The target was an excisionase-family DNA binding domain protein from Rhodomicrobium.

Target sequence: MAQSTSEEKSPRFKPFFTVNELAARWGMSARHVRREIESGALQAHRFGKSIRIAAESVAIYEATRRT

Starting antibody Fv, with heavy chain (HC) and light chain (LC) each numbered sequentially: VH: QVQLVQSGAEVKKPGASVKVSCKAFGYTSTNYVIHWVRQAPGQGLEWVGWILLKNGATNYAQKFQGRVTMTRDTSISTAYMELSRLRSDDTAVYYCARNAGKRRGGSALDYWGQGTMVTVSS VL: DIQMTQSPSSVSASVGDRVTIACRASQSIFLYLNWYQQRPGKAPQLLIYAADILQSGVPSRFSGSGSGTDFTLTINSLQPEDFATYYCQQDYGTSLTFGGGTKLEIK

Here is the predicted structure of the unmutated complex.
Amino acid sequence: MAQSTSEEKSPRFKPFFTVNELAARWGMSARHVRREIESGALQAHRFGKSIRIAAESVAIYEATRRT
Amino acid sequence: QVQLVQSGAEVKKPGASVKVSCKAFGYTSTNYVIHWVRQAPGQGLEWVGWILLKNGATNYAQKFQGRVTMTRDTSISTAYMELSRLRSDDTAVYYCARNAGKRRGGSALDYWGQGTMVTVSS
Amino acid sequence: DIQMTQSPSSVSASVGDRVTIACRASQSIFLYLNWYQQRPGKAPQLLIYAADILQSGVPSRFSGSGSGTDFTLTINSLQPEDFATYYCQQDYGTSLTFGGGTKLEIK
């Protein structure tokens, strides 16, 4: 069994969501997710025709949309 | 109240395929995600993937990419998981489970099917 | 994938004991950590989500704590029905991963 590692000492995995994956997570349409990106409320990266949303950006967005 | 009911146990030979069904009761829309999780005898839980019933979008664990196919039939609120080119280490109980969804930002699995035993032996 | 490491792999305890189970992530997953209970021969059941929020119907003797990489499930005043295997699971990323499980046995 691997030991726990600190972020400073281990390779960092940085997950990215596709628009469809994030829509599924939220139980919403892909159009809704695209609108949040277009408005700037959700930060995303473009890789050619693909849109990718870092998991950290999703966490920030979700935190700011809670009461 | 939500209930997930799975198809019955299967016995298969190596090289065959198996298709397990998961019928949902108590849902009011198709905008939900069903996950598949398996458990080999005496072992832990292993995530296989998910399917969104509304549009059939899927996400598979890398280990199963190329061997698993998830589909759905929204008219009967049923998700399917098919695993091909079976081998003995695919012997496991296969569970379907609902993504809670109502907790924004999470994929907690709040309702589980009863499990389907798939045995792969010669 | 984000690796989840549970410890211990098993623990023996008596009714009335306080038991703690640890779960460690290979990178920060913030509060995106869930706990499940699985009794022998049964499907898992959700106990705790978002690190420390009890699922509806779960007794208050269960609690969760932690954030980032280190998480703990605590059972206060262990009851006979609590002898089961416990799993942590991260839902921060696009793939879900489970810890290896901790089997809680009666002494």
């Amino acid at each position: 069994m691997a030991q726990s590692t600190s972020e400073e000492k281990s390779p960092r995995f940085k997950p990215f969501f596709t628009v469809n994956e994030l829509a599924a997570r939220w139980g919403m349409s892909a159009r809704h997710v695209r609108r949040e990106i277009e408005s700037g409320a959700l930060q995303a990266h473009r890789f050619g025709k693909s849109i990718r949303i870092a998991a950290e950006s999703v966490a920030i967005y979700e935190a700011t949309r809670r009461t | 109240q939500v209930q997930l009911v799975q198809s019955g146990a299967e016995v298969k030979k190596p090289g065959a395929s198996v298709k397990v069904s998961c019928k949902a009761f108590g849902y009011t829309s198709t905008n939900y995600v069903i996950h598949w999780v398996r458990q080999a005898p005496g072992q832990g839980l292993e995530w296989v993937g998910w399917i969104l019933l509304k549009n059939g979008a899927t996400n598979y664990a890398q280990k199963f990419q190329g061997r698993v196919t998830m589909t759905r039939d929204t008219s009967i609120s049923t998700a399917y998981m098919e695993l091909s080119r079976l081998r003995s280490d695919d012997t496991a109980v296969y569970y379907c489970a609902r993504n809670a969804g109502k907790r924004r930002g999470g994929s907690a699995l709040d309702y589980w099917g009863q499990g389907t035993m798939v045995t792969v032996s010669s | 994938d984000i690796q989840m490491t549970q410890s211990p792999s098993s623990v023996s305890a008596s009714v009335g004991d306080r038991v703690t189970i640890a779960c460690r992530a290979s990178q920060s997953i913030f509060l995106y950590l869930n706990w499940y209970q699985q009794r022998p021969g049964k499907a898992p059941q959700l106990l705790i989500y978002a690190a420390d929020i009890l699922q509806s119907g779960v007794p208050s003797r269960f609690s969760g704590s932690g954030s980032g990489t280190d998480f703990t499930l605590t059972i206060n005043s262990l009851q006979p029905e609590d002898f089961a295997t416990y799993y942590c699971q991260q839902d921060y990323g696009t793939s879900l991963t489970f810890g290896g499980g901790t089997k809680l046995e009666i002494k």

All structures were computed, and every binding outcome is a prediction from the modeled interface rather than a measurement.

The first mutant was HC Gly106Asn + LC Gln27Tyr. HC Gly106 had only grazed target Arg25, while LC Gln27 had rested against target Phe13 and hydrogen-bonded to its backbone. Predicted binding was improved, and both substitutions were carried forward. In a shifted pose, LC Tyr27 lay against target Pro15 and HC Asn106 had no lasting partner. HC Arg104 also reached target Trp26, and LC Thr94 reached target Glu21. Aromatic rings stack well on proline, which may have helped, but the two substitutions were not separated.

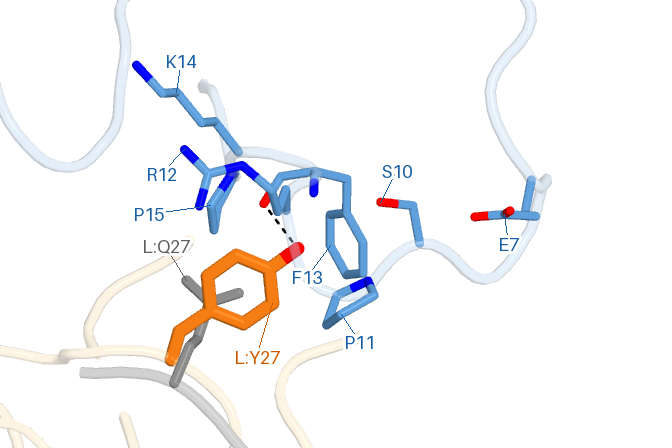
LC Gln27Tyr near target Phe13, Lys14 and Pro15, with the old side chain in gray, the new one in orange and target residues in blue. In every panel, a dashed line is a polar contact in that particular model; the text follows the consensus of the predictions, so the two can differ.

HC Trp50Lys + LC Tyr32Phe replaced a tryptophan that covered target Glu21 and Ala24 and a tyrosine that touched target Ala59 and hydrogen-bonded to Glu62. The pair was predicted to diminish binding greatly and was dropped. No reliable pose emerged. Loss of the broad indole surface, the tyrosine hydroxyl or both could have been responsible.

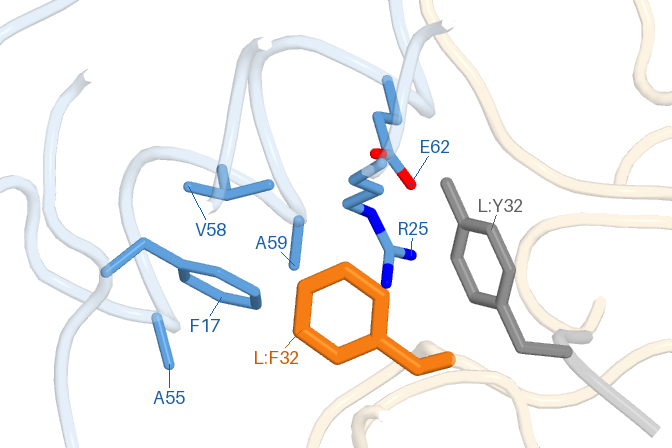
LC Tyr32Phe near target Ala59 and Glu62.

LC Tyr92Arg altered a residue that sat against target Pro15 and Ala55 and hydrogen-bonded to the Glu56 backbone. Predicted binding fell far below that of the best design so far, and the antibody could not be placed with confidence. A flexible, charged side chain was probably a poor substitute for a ring against these small nonpolar residues.

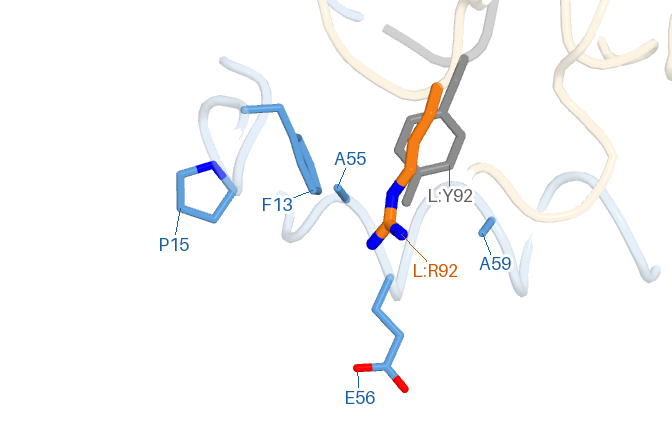
LC Tyr92Arg near target Pro15, Ala55 and Glu56.

The next mutant combined LC Tyr27Gln + LC Tyr92Phe + LC Thr94Ile. LC Tyr27 had touched target Pro15, LC Tyr92 had engaged target Pro15, Ala55 and the Glu56 backbone, and LC Thr94 had met target Phe17 and Glu21. Predicted binding was sharply reduced, and the mutant was set aside without a dependable pose. It removed both a ring beside target Pro15 and a hydrogen-bonding hydroxyl, although no single substitution could be blamed.

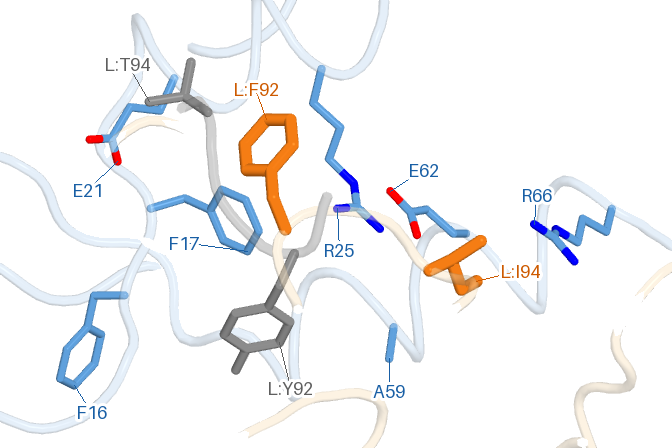
LC Tyr92Phe + LC Thr94Ile, shown with target Phe17, Glu21 and Arg25.

HC Ser107Val changed a serine in marginal contact with target Arg25. It was predicted to boost binding and became part of the best design so far. The valine made the same glancing contact, so the contacts did not explain the gain.

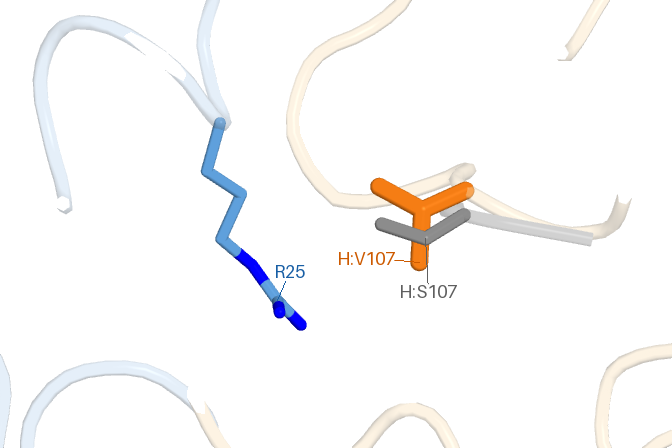
HC Ser107Val beside target Arg25.

HC Trp50Arg + LC Tyr27Ile + LC Tyr92Lys exchanged three aromatic residues. HC Trp50 had covered target Glu21 and Ala24, LC Tyr27 now lay along target Lys14 and Pro15, and LC Tyr92 had met target Pro15, Ala55 and the Glu56 backbone. Predicted binding was reduced, and none was kept. The pose moved, leaving HC Arg50 just skimming target Ala24 and Arg25 and LC Ile27 without a steady contact. LC Lys92 lay against target Pro15 and Phe17 and hydrogen-bonded to the Phe16 backbone. Elsewhere, HC Asn31 lost target Gly27 and LC Ile2 lost target Pro15. New HC contacts with target Arg25, Gly27 and Arg66 apparently did not compensate.

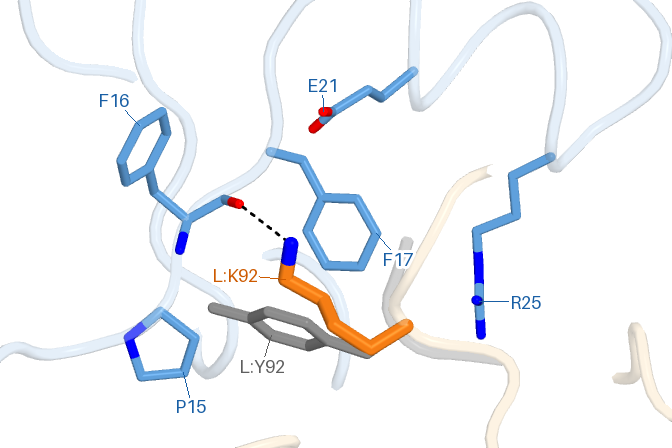
LC Tyr92Lys near target Pro15, Phe16 and Phe17, with the previous binder superimposed on the new pose.

In LC Asp91Met, the original residue had hydrogen-bonded to target Arg25 through its own backbone. The substitution was predicted to diminish binding and was not retained. That bond survived, but the pose shifted. HC Asn31 lost its hydrogen bond to target Gly27, and LC Ile2 and Phe30 parted from target Pro15 and Glu56, respectively, despite added packing at target Arg25 and Glu62. The short aspartate may have supported the loop geometry or complemented the arginine's charge.

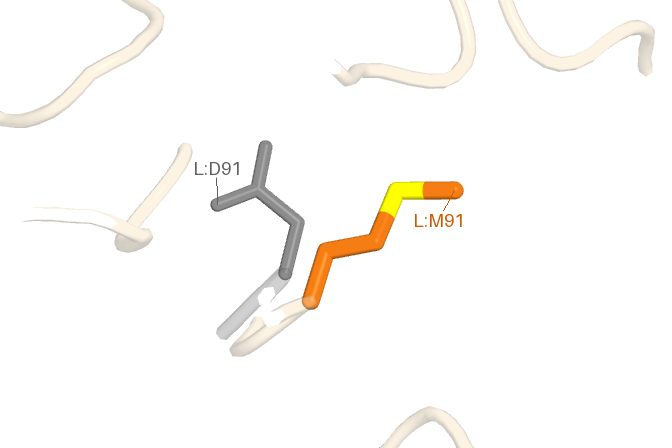
LC Asp91Met, with no target residue close enough to be drawn.

LC Tyr27Arg replaced the ring lying along target Lys14 and Pro15. A large loss of predicted binding followed, so the tyrosine stayed. No trustworthy pose was obtained, but arginine would plausibly give up the ring packing while bringing positive charge near the target lysine.

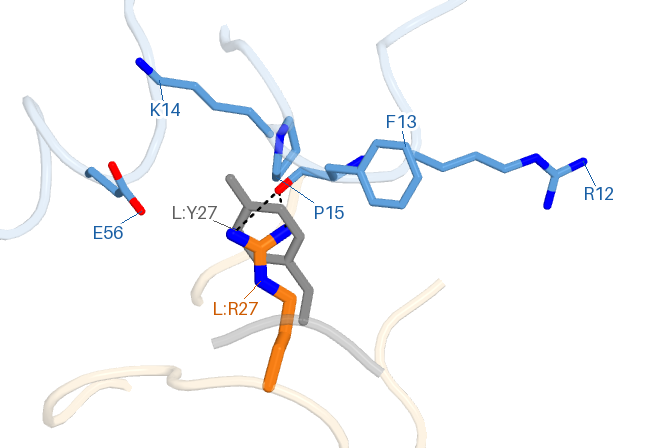
LC Tyr27Arg near target Arg12, Lys14 and Pro15.

LC Tyr32Phe was then examined alone, at the tyrosine that touched target Ala59 and hydrogen-bonded to Glu62. Predicted binding was greatly reduced relative to the best design so far, and the pose was uncertain. Because phenylalanine lacks only the hydroxyl, the result suggested that the bond to the target carboxylate was important. This loss could also have sufficed to explain the earlier mutant containing HC Trp50Lys.

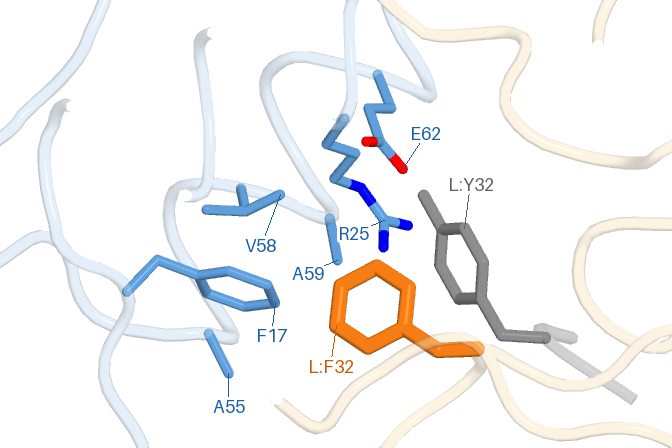
LC Tyr32Phe near target Val58, Ala59 and Glu62.

LC Thr94Pro changed a residue in contact with target Phe17 and Glu21. Predicted binding was improved, and the proline was carried forward. It preserved both contacts and added target Phe16. Its nonpolar ring probably suited the adjacent phenylalanines and may also have stiffened the loop.

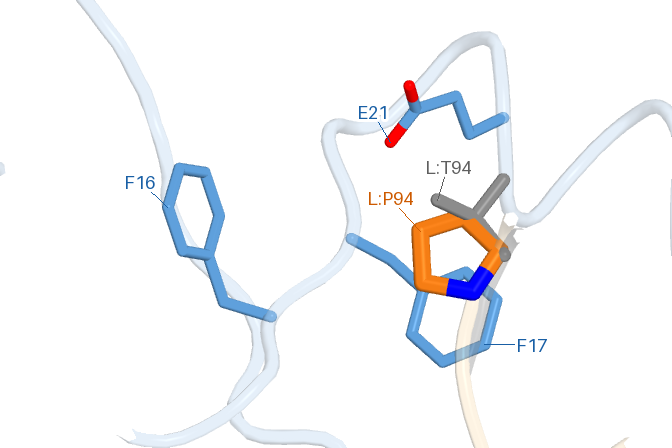
LC Thr94Pro near target Phe16, Phe17 and Glu21.

HC Arg104Trp + HC Gly105Leu replaced an arginine that by then only brushed target Glu62 and a glycine whose backbone hydrogen-bonded to target Arg25. The pair was predicted to diminish binding and was discarded. HC Trp104 settled against target Trp26, Tyr61 and Arg65, but HC Leu105 lost the backbone bond and scarcely reached target Arg66. The cost of a bulky leucine with no polar partner may have outweighed the added packing.

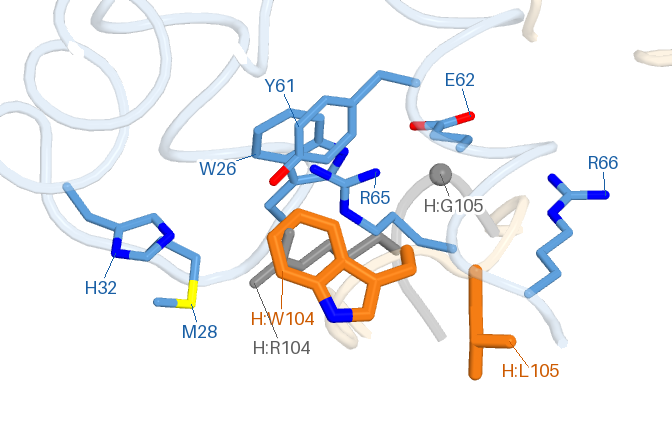
HC Arg104Trp + HC Gly105Leu near target Trp26, Tyr61, Arg65 and Arg66.

HC Arg104Trp + HC Gly105Ser + HC Asn106Gly changed the same arginine near target Glu62 and the same glycine bonded to target Arg25, along with an asparagine that had no stable contact. Predicted binding was improved, making this the best design so far. HC Trp104 nestled among target Trp26, Met28, Tyr61, Glu62 and Arg65. Its backbone hydrogen-bonded to target Arg66, as did HC Ser105 and LC Tyr32, while HC Gly106 lightly touched target Arg25 and Glu62. The preceding mutant also had the tryptophan, so the difference between the two lay at HC positions 105 and 106. Smaller residues there probably let the ring seat more fully while offering target Arg66 a polar partner.

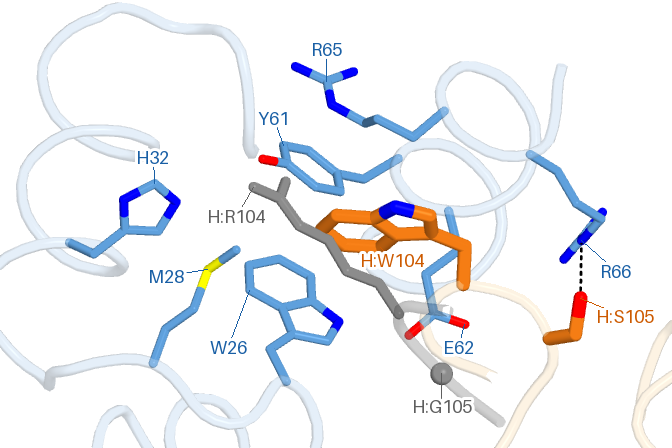
HC Arg104Trp + HC Gly105Ser near target Trp26, Met28, Tyr61 and Arg66.

HC Trp104Met replaced the ring held among target Trp26, Met28, Tyr61, Glu62 and Arg65. Predicted binding was essentially unchanged, and the tryptophan was retained. Methionine kept most of these contacts and the backbone bond, trading packing against target Met28 for Arg66, although HC Arg103 lost its hydrogen bond to the target Trp26 backbone. A long, adaptable nonpolar side chain thus seemed able to stand in for the aromatic one.

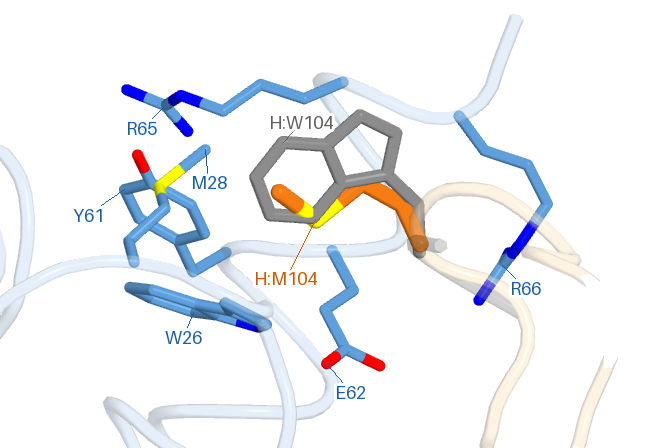
HC Trp104Met near target Trp26, Tyr61, Arg65 and Arg66.

HC Trp104Leu + LC Asp91Glu altered the same tryptophan in the target patch around Trp26 and Tyr61, together with the aspartate whose backbone bonded to target Arg25. This mutant was predicted to diminish binding severely and was not kept. LC Glu91 maintained its backbone bond, but HC Leu104 reached only target Trp26 and Arg65. Hydrogen bonds from HC Asn59 to target Glu21 and from HC Arg103 to target Trp26 also disappeared. Leucine may have underfilled the patch, though the longer acidic side chain could have contributed too.

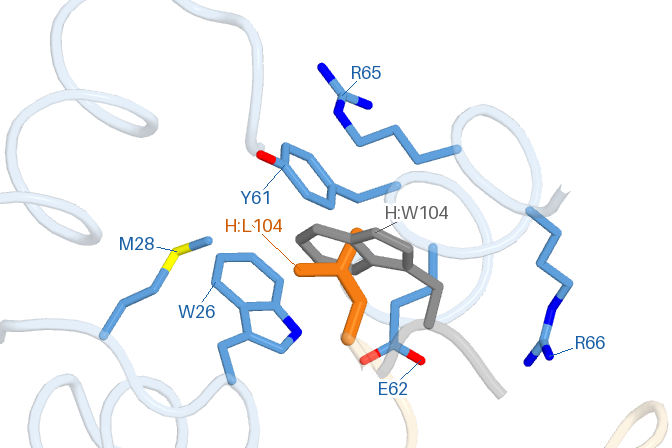
HC Trp104Leu near target Trp26, Tyr61 and Arg65.

HC Trp104Arg restored the starting residue in place of the tryptophan that spanned this patch and bonded through its backbone to target Arg66. Predicted binding was reduced. The arginine lay against only target Trp26 and Tyr61. Target Arg66 lost its bonds to HC positions 104 and 105 and to LC Tyr32, and HC Arg103 lost its bond to target Trp26. A positive side chain was probably ill suited to a site bordered by target Arg65 and Arg66.

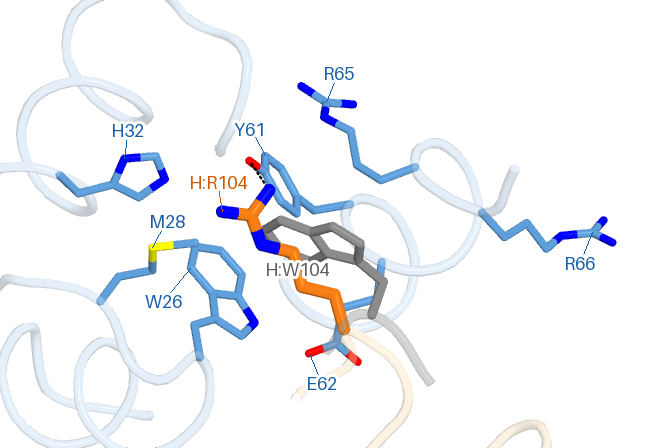
HC Trp104Arg near target Trp26, Tyr61, Arg65 and Arg66.

The best design overall differed from the start by HC Arg104Trp + HC Gly105Ser + HC Ser107Val + LC Gln27Tyr + LC Thr94Pro. Its predicted binding was far better than that of the starting antibody, and its interface was modeled with confidence.

Final sequence: VH: QVQLVQSGAEVKKPGASVKVSCKAFGYTSTNYVIHWVRQAPGQGLEWVGWILLKNGATNYAQKFQGRVTMTRDTSISTAYMELSRLRSDDTAVYYCARNAGKRWSGVALDYWGQGTMVTVSS VL: DIQMTQSPSSVSASVGDRVTIACRASYSIFLYLNWYQQRPGKAPQLLIYAADILQSGVPSRFSGSGSGTDFTLTINSLQPEDFATYYCQQDYGPSLTFGGGTKLEIK

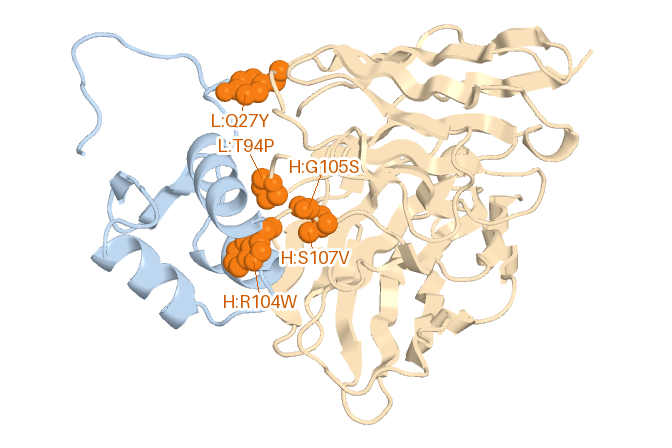
The whole final complex, with the target in pale blue, the binder in pale orange and side chains that differ from the start as orange spheres.

For this target, the predictions favored a large nonpolar residue, tryptophan or methionine, at HC 104 against the patch around target Trp26 and Tyr61. They preferred it followed by small residues, with HC Ser105 bonding to target Arg66 and glycine at HC 106. Valine was favored over serine at HC 107 for reasons that remained unclear. On the LC, they favored Tyr27 and Tyr92 around target Pro15, Tyr32 with its hydroxyl available to target Glu62 and Arg66, Pro94 against target Phe16 and Phe17, and aspartate at position 91. HC Val33, Trp50 and Leu52 covered target Ala24, and HC Asn31, Asn59 and Arg103 supplied hydrogen bonds, although none of these was varied alone. The predictions disfavored arginine at HC 104, LC 27 or LC 92, removal of the LC Tyr32 hydroxyl, and methionine at LC 91. Mutants with leucine at HC 104 or 105, glutamate at LC 91 or a basic residue at HC 50 also had weaker predicted binding, but these were examined only alongside other substitutions.